The target is a bacterial glutaredoxin family protein.

Target sequence: MSQDGPAADPPPRVTLVGREHCHLCDDARAVVAAVCADVDETWEEVDVDADPDLRARWSEEVPVTLVDGRQHDFWRVDPTRLRSALSAPRRERPPGAPGGDSTPRP

Starting minibinder sequence: SPHFAKVKRAKAAEPKEIEEAAEVYKEVFREMKELGLPGAESVVEMLDISEEQFGAGKVFSPNPEVMDNFKAVFGQMSEEDQRKVKRLFAKKNQ

Predicted structure:
């Protein structure tokens, strides 16, 4: 059952900070997608090259996996640790964390 | 705010994607040895163990311990050496 209150939808818990043409990002994306599907969580991806501040902060560390806006893992993401992190209650995102906005409706 | 329209579908990694990611790790670890970075021999030994577990076309890497040990070694490097490692990953990851 989908739940869709526009003001009630929390942002995705998992944010993958990645880039096009990135071998490790392809692998991390597959792990994130599989774990999130298994635990019924949404996730999002942020392109590190889309914003100069993101590029300055993250460009040499991609892929980086964030949970609730906090760095969880980098380069390789361990599916067991990601699942464990998602079993904990949601935490409020730190100010300025990448991602976290509600997806615009079509 | 991110403008990604995220497709929320589970998708298993393809064997090619797994092999490409594994090659990045192998190349970075070997170049760390060539550059003489602190702890490089220990990382190369961990890579050899990981290659046994990844080799022969396995779909998964069941050895998160190799990456945990590498990340511990990385965290103990000087900031300059950490930057060199980050640049190796960025270079090979393209």
């Amino acid at each position: 059952m989908s739940q869709d209150g526009p003001a009630a939808d929390p942002p995705p818990r998992v944010t993958l900070v990645g880039r096009e043409h990135c071998h490790l990002c392809d692998d991390a994306r597959a792990v994130v997608a599989a774990v999130c599907a298994d635990v019924d969580e949404t996730w999002e991806e942020v392109d590190v090259d889309a914003d100069p501040d993101l590029r300055a902060r993250w460009s040499e560390e991609v892929p980086v996996t964030l949970v609730d806006g906090r760095q969880h893992d980098f380069w390789r993401v361990d599916p067991t640790r990601l699942r464990s992190a998602l079993s904990a209650p949601r935490r409020e995102r730190p100010p300025g964390a990448p991602g976290g906005d509600s997806t615009p409706r079509p | 705010s991110p403008h990604f329209a995220k497709v929320k579908r589970a998708k298993a990694a393809e064997p090619k994607e797994i092999e490409e990611a594994a090659e990045v790790y192998k190349e970075v670890f070997r170049e760390m040895k060539e550059l003489g970075l602190p702890g490089a021999e220990s990382v190369v030994e961990m890579l050899d163990i990981s290659e046994e577990q990844f080799g022969a076309g396995k779909v998964f890497s069941p050895n998160p311990e190799v990456m945990d040990n590498f990340k511990a070694v990385f965290g103990q490097m000087s900031e300059e050496d950490q930057r060199k490692v980050k640049r190796l990953f960025a270079k090979k990851n393209q």

All structures and binding effects here are computed predictions, so experiments might show something different.

## Design 1: Y25W and V85W

Together, Y25W and V85W are expected to hurt binding badly. In the starting design, binder Tyr25 rests against target Leu24 and Arg76 and hydrogen-bonds to the Arg76 backbone, while binder Val85 grazes target Trp75. The mutant cannot be placed reliably on the target. The tryptophans may be too bulky, though either could be responsible, and neither is kept.

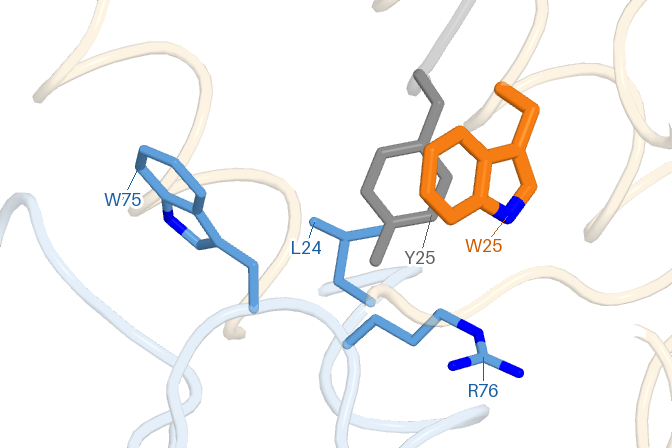
Y25W is overlaid on the earlier pose, with the old side chain gray, the new one orange, and target Leu24, Trp75 and Arg76 blue. Here and below, any dashes link polar atoms that lie close in one sampled model; a bond that most other predictions lack is treated as absent in the text.

## Design 2: K92F and N93M

The mutations K92F and N93M are predicted to hurt, so the starting design stays. Binder Asn93 sits against target Cys22 and Leu24 and hydrogen-bonds to the backbone of His23 and Leu24. Methionine keeps the packing but loses the bonds, and neighboring binder Gln94 loses its bond to target His23, which plausibly explains the decline. Binder position 92 gives up only a faint touch on that histidine.

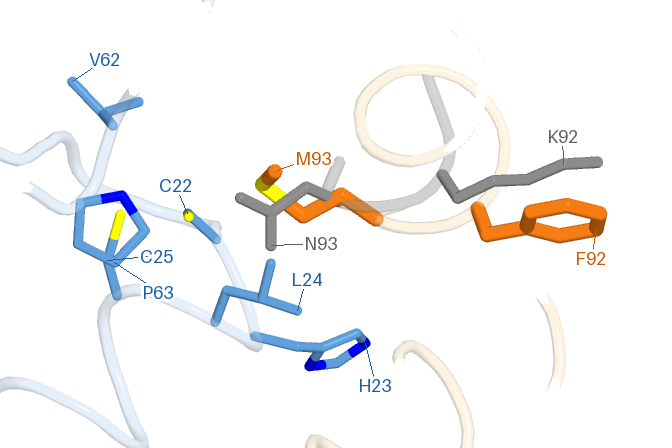
N93M and K92F appear with target Cys22, His23 and Leu24.

## Design 3: S1P and K6L

S1P with K6L is expected to make little difference, and the pair is not retained. Binder position 1 has no lasting target contact either way. Binder Lys6 only skims target Trp43, Glu44 and Glu45. Those touches vanish, as does the one between binder Phe4 and target Val46, suggesting that they contribute little.

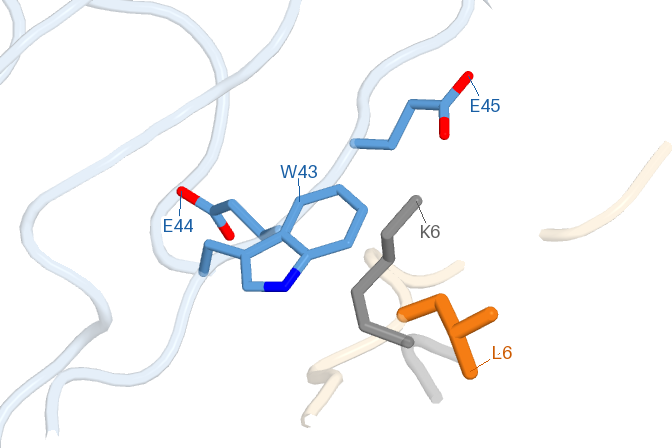
K6L is shown beside target Trp43, Glu44 and Glu45.

## Design 4: N93L

On its own, N93L is expected to hurt severely and is discarded. Leucine is close to asparagine in size, but its side chain cannot hydrogen-bond to the target backbone at His23 and Leu24, and no convincing complex emerges. Together with the methionine result, this suggests that binder position 93 needs a polar group as well as a good fit.

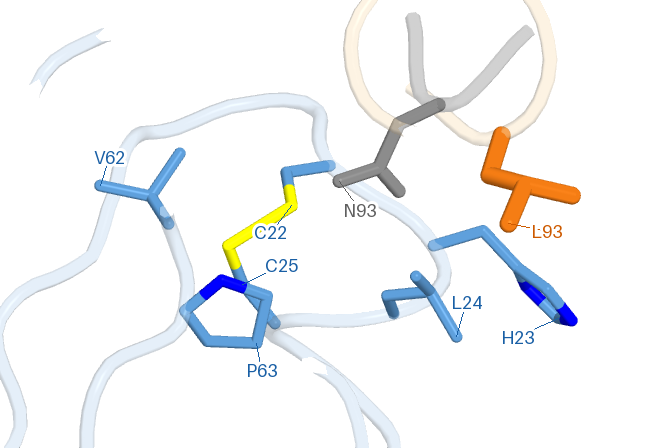
N93L is drawn with target Cys22, His23, Leu24 and Cys25.

## Design 5: A21K and F74Y

Combining A21K and F74Y hurts predicted binding greatly, leaving the starting design in place. Binder Ala21 lies against target Asp27, and binder Phe74 meets the target's own Phe74 and Trp75. A long lysine might not fit where alanine does, even beside an acid, but without a dependable model of the complex the blame cannot be assigned.

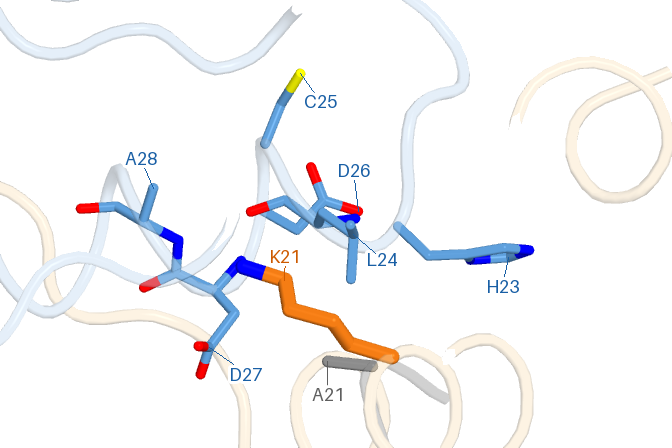
A21K is laid onto the earlier pose near target Leu24, Asp26 and Asp27.

## Design 6: E17A

The single mutation E17A is expected to help. Binder Glu17 presses against target Asp26, putting negative charges side by side. Alanine is neutral, suits a helix and only brushes Asp26, so relief of repulsion is the likely benefit. This becomes the best design so far, and E17A is carried forward.

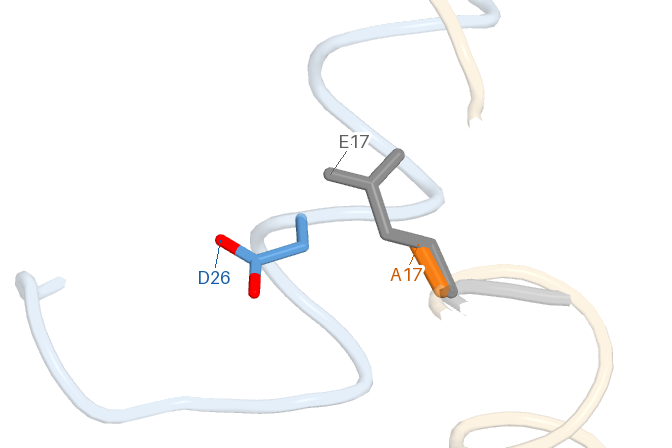
E17A is shown next to target Asp26.

## Design 7: V7S and F70Y

Adding V7S and F70Y is predicted to hurt a great deal, and both are dropped. Binder residue 7 moves from target Thr42 to Trp43, while binder residue 70 stays on target Trp75. The binder shifts, bringing its Asp68 near the like-charged target Asp78 and breaking the backbone hydrogen bonds from its Asn93 and Gln94 to target His23. These indirect changes may account for the loss.

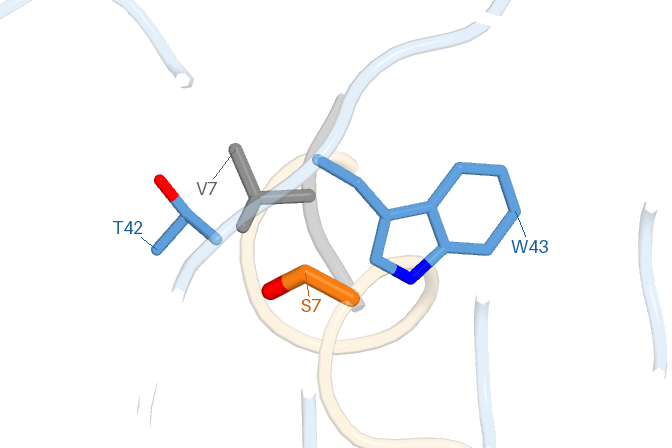
V7S appears with target Thr42 and Trp43, with the old binder laid onto the new pose.

## Design 8: K6E and A10T

With K6E and A10T, expected binding is essentially unchanged. The mutations remove the light touches of binder Lys6 on target Trp43 through Glu45, and of binder Ala10 on target Ala33. Both positions appear peripheral, and neither mutation is adopted.

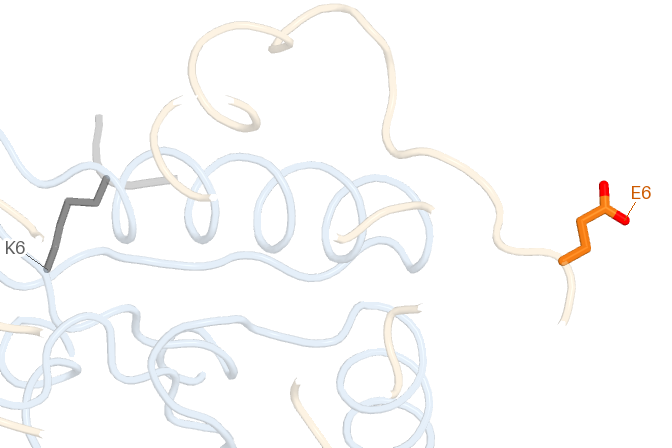
K6E is shown with the old binder laid onto the new pose and no target residue near enough to draw.

## Design 9: K71R and V85F

K71R and V85F are expected to hurt sharply and are set aside. Binder Lys71 forms a salt bridge with target Asp73, lies along target Phe74 and hydrogen-bonds to the backbone of Phe74 and Arg76. Binder Val85 now rests on target Trp75. The mutant has no trustworthy placement, perhaps because arginine's broad tip fits poorly despite its matching charge, or because phenylalanine crowds Trp75.

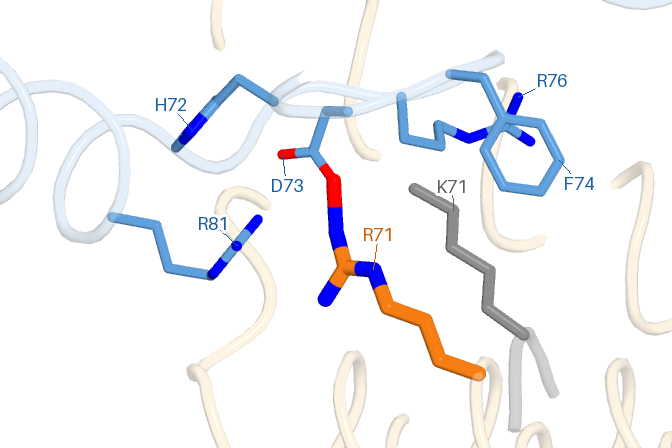
K71R is drawn among target Asp73, Phe74, Arg76 and Arg81.

## Design 10: I18K and K86N

Pairing I18K with K86N hurts modelled binding heavily, so neither stays. Binder Ile18 hardly reaches target Asp27, whereas binder Lys86 lies against target Glu60 and Glu61 and forms a salt bridge with the latter. A short, neutral asparagine cannot supply that attraction. This is a plausible cause, but the mutant's position is uncertain and I18K could contribute.

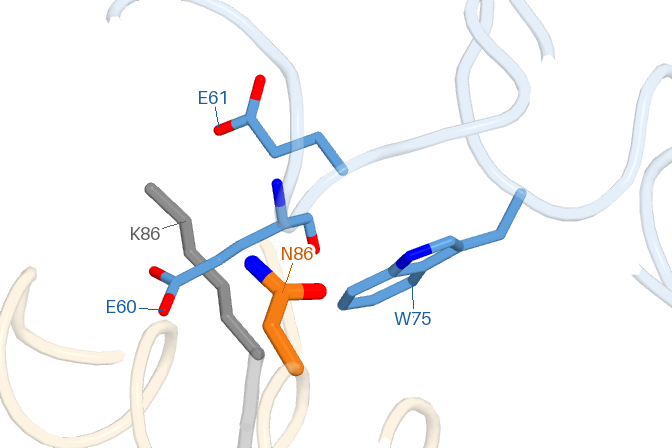
K86N is overlaid on the earlier pose with target Glu60, Glu61 and Trp75.

## Design 11: V24L and F89M

The predicted effect of V24L and F89M is neutral, and they are not kept. Binder Leu24 preserves valine's contacts with target His23 and Leu24, while binder Met89 keeps target Trp75 but loses target Leu24. As the binder shifts, its Tyr25 reaches target Trp75, but its Glu20 packing and its Asn93 and Gln94 backbone bonds to target His23 disappear. Gains and losses may offset each other.

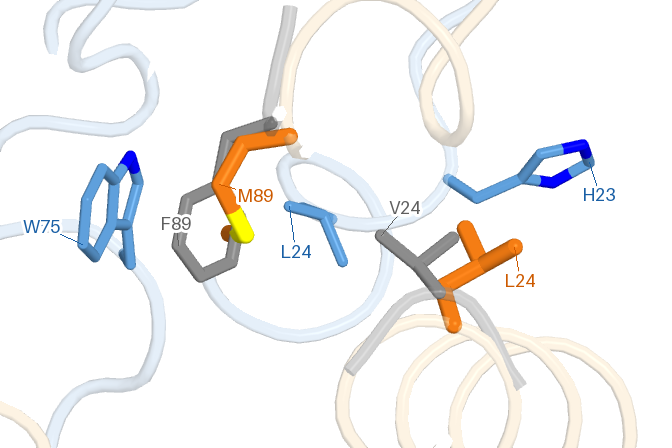
V24L and F89M appear with target His23, Leu24 and Trp75.

## Design 12: K8E and R87E

The charge reversals K8E and R87E are expected to hurt greatly and are rejected. Binder Lys8 only grazes target Trp43, but binder Arg87 forms a salt bridge with target Glu60. Glutamate there could turn attraction into repulsion, although no reliable complex is available to confirm this, and the mutations are not tested separately.

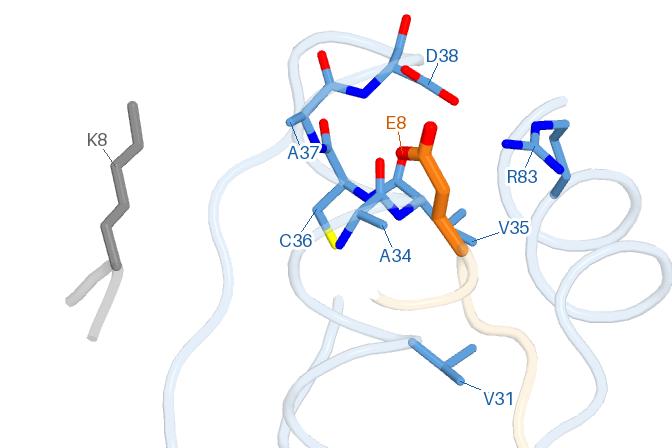
K8E is laid onto the earlier pose with target Ala34, Asp38 and Arg83.

## Design 13: V24K

V24K alone hurts predicted binding severely and is not carried forward. Binder Val24 nestles against target His23 and Leu24, and with lysine the binder finds no well-defined position. Since leucine is tolerated here alongside F89M, the likely problem is burying a charge against a largely nonpolar surface.

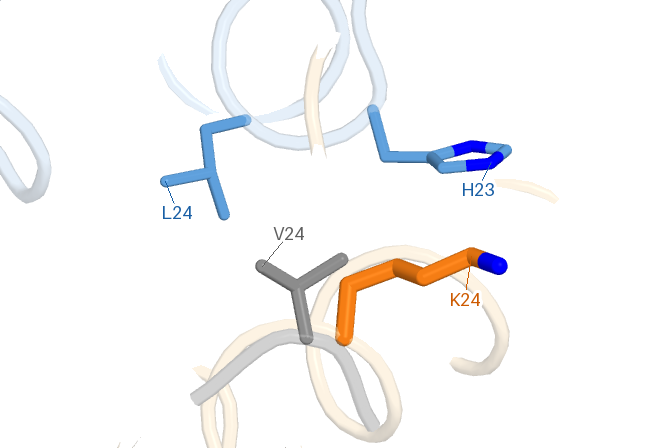
V24K is overlaid on the earlier pose beside target His23 and Leu24.

## Design 14: V7L

The mutation V7L is expected to hurt, so valine stays. Binder Val7 sits against target Thr42, whereas leucine only skims target Trp43 and Glu44. Serine also leaves Thr42, so valine may simply fit best. Yet binder Ala21 gains contact with target Leu24, and binder Tyr25 with target Trp75, so the contacts do not fully explain the result.

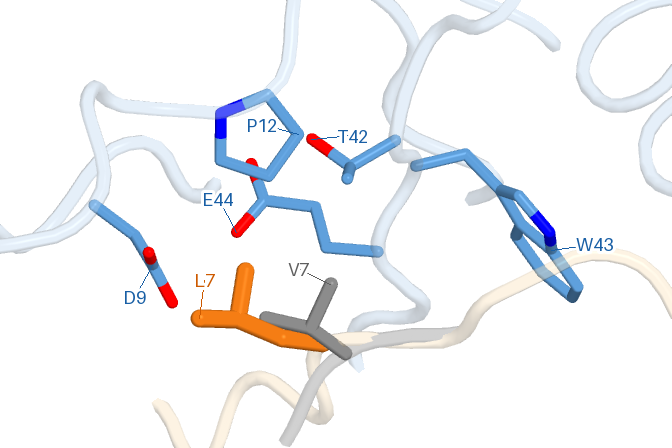
V7L is shown with target Thr42, Trp43 and Glu44.

## Design 15: E20R and F74Y

Together, E20R and F74Y are expected to help, and both join E17A in the best design so far. Binder Arg20 still lies against target His23, without glutamate's hydrogen bond, and binder Tyr74 keeps the ring contacts with target Phe74 and Trp75. Binder Ala21 gains target Leu24, and binder Tyr25 gains target Trp75 as binder Val85 loses it.

Arginine may suit a target helix bearing Asp26 and Asp27, but neither mutation can take sole credit. Tyrosine's acceptance here does point toward A21K as the trouble in design 5.

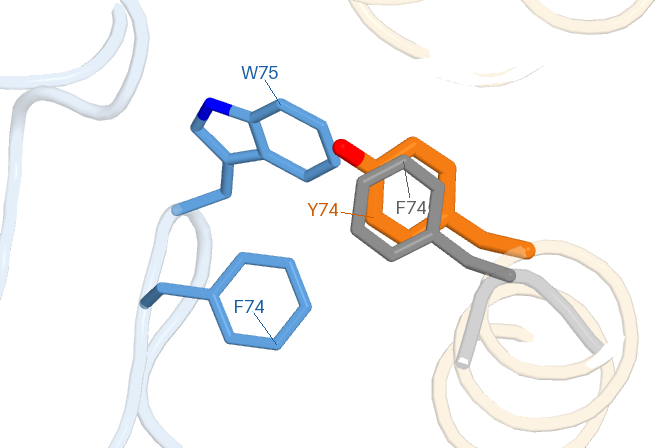
The binder's F74Y is drawn with target Phe74 and Trp75.

## Design 16: H3N and Y74F

H3N with the reversion Y74F is predicted to hurt, so the binder keeps His3 and Tyr74. Position 3 makes no consistent target contact in either form. The restored phenylalanine still meets target Phe74 and Trp75, but binder Tyr25 loses Trp75. This suggests that Tyr74 supports the surrounding packing, though an effect of H3N cannot be excluded.

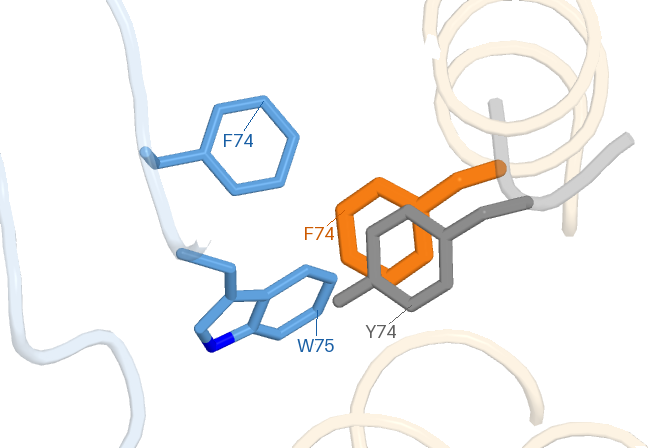
The binder's Y74F appears beside target Phe74 and Trp75.

## Design 17: F4P and K11E

F4P and K11E leave expected binding about where it is, and neither is adopted. Binder residue 4 has no persistent target contact before or after, and binder residue 11 just brushes target Ala33 with either charge. Binder Ala5 and Lys8 settle against target Glu44 and Trp43, respectively, and binder Lys6 gains a backbone hydrogen bond with target Glu45, all without evident benefit.

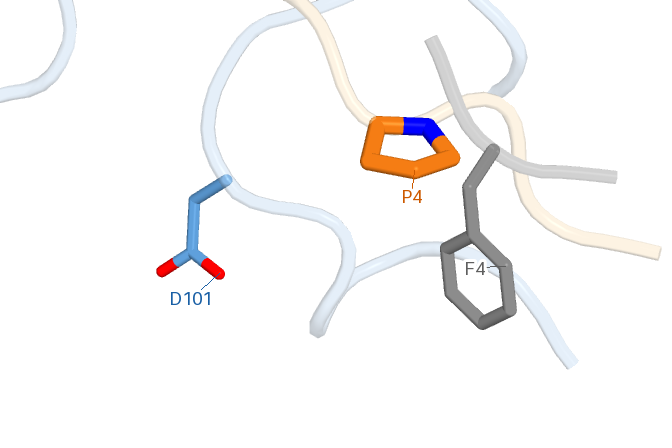
F4P is shown with target Asp101.

## Design 18: K11R and I18E

The combination of K11R and I18E is expected to help, and both are kept. Binder residue 11 trades a faint touch on target Ala33 for contact with target Arg29, and binder Glu14 comes to rest on target Asp26. Binder residue 18 still only grazes target Asp27. The added packing may be useful, but it brings like charges together, so the contacts offer no clear explanation.

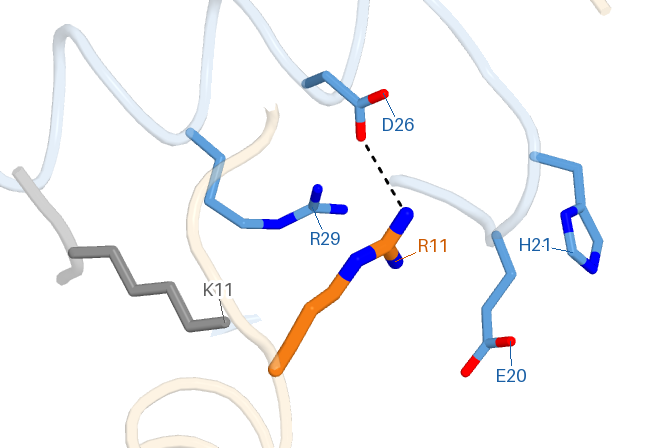
K11R appears with target Asp26 and Arg29, with the old binder laid onto the new pose.

## The resulting binder

Design 18 is the best overall. It carries K11R, E17A, I18E, E20R and F74Y, and is predicted to bind far better than the starting design, with a confidently modelled interface.

Final sequence: SPHFAKVKRARAAEPKAEERAAEVYKEVFREMKELGLPGAESVVEMLDISEEQFGAGKVFSPNPEVMDNFKAVYGQMSEEDQRKVKRLFAKKNQ

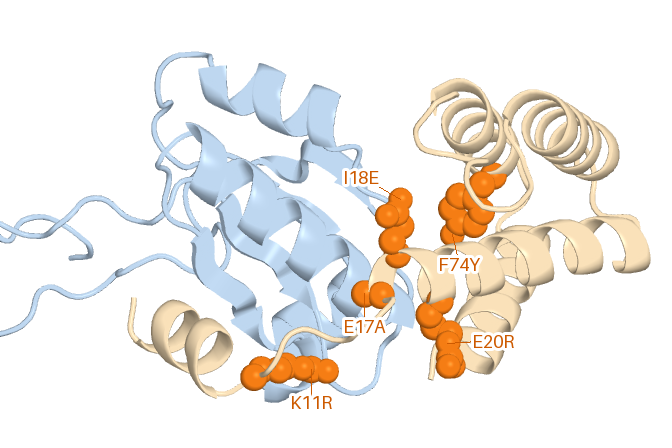
The whole final complex shows the target in pale blue and the binder in pale orange, with side chains that differ from the start as orange spheres.

## What this target wants

The predictions favor a nonpolar and aromatic surface around target Leu24, Phe74 and Trp75. The binder supplies it with a small Ala21, an aliphatic residue at 24, and the rings of Tyr25, Phe70, Tyr74 and Phe89. Tyrosine appears preferable to phenylalanine at 74, while methionine at 89 is tolerated together with leucine at 24.

Around that core, the models favor well-fitted polar groups. Binder Asn93 bonds to the target backbone at His23 and Leu24, and binder Lys71 engages target Asp73 and the nearby backbone. Binder Asp68 pairs with target Arg81, and binder Lys86 with target Glu60 and Glu61. Facing target Asp26, alanine is preferred to glutamate at binder position 17. The binder's Arg11, Glu18 and Arg20 are favored too, but only on the evidence of paired mutations.

The predictions argue most directly against lysine at binder position 24, a hydrophobic replacement for Asn93, and leucine in place of Val7. Paired mutations add less certain warnings against extra bulk at 21, 25, 70 or 85, arginine at 71, and removing the positive charge at 86 or 87.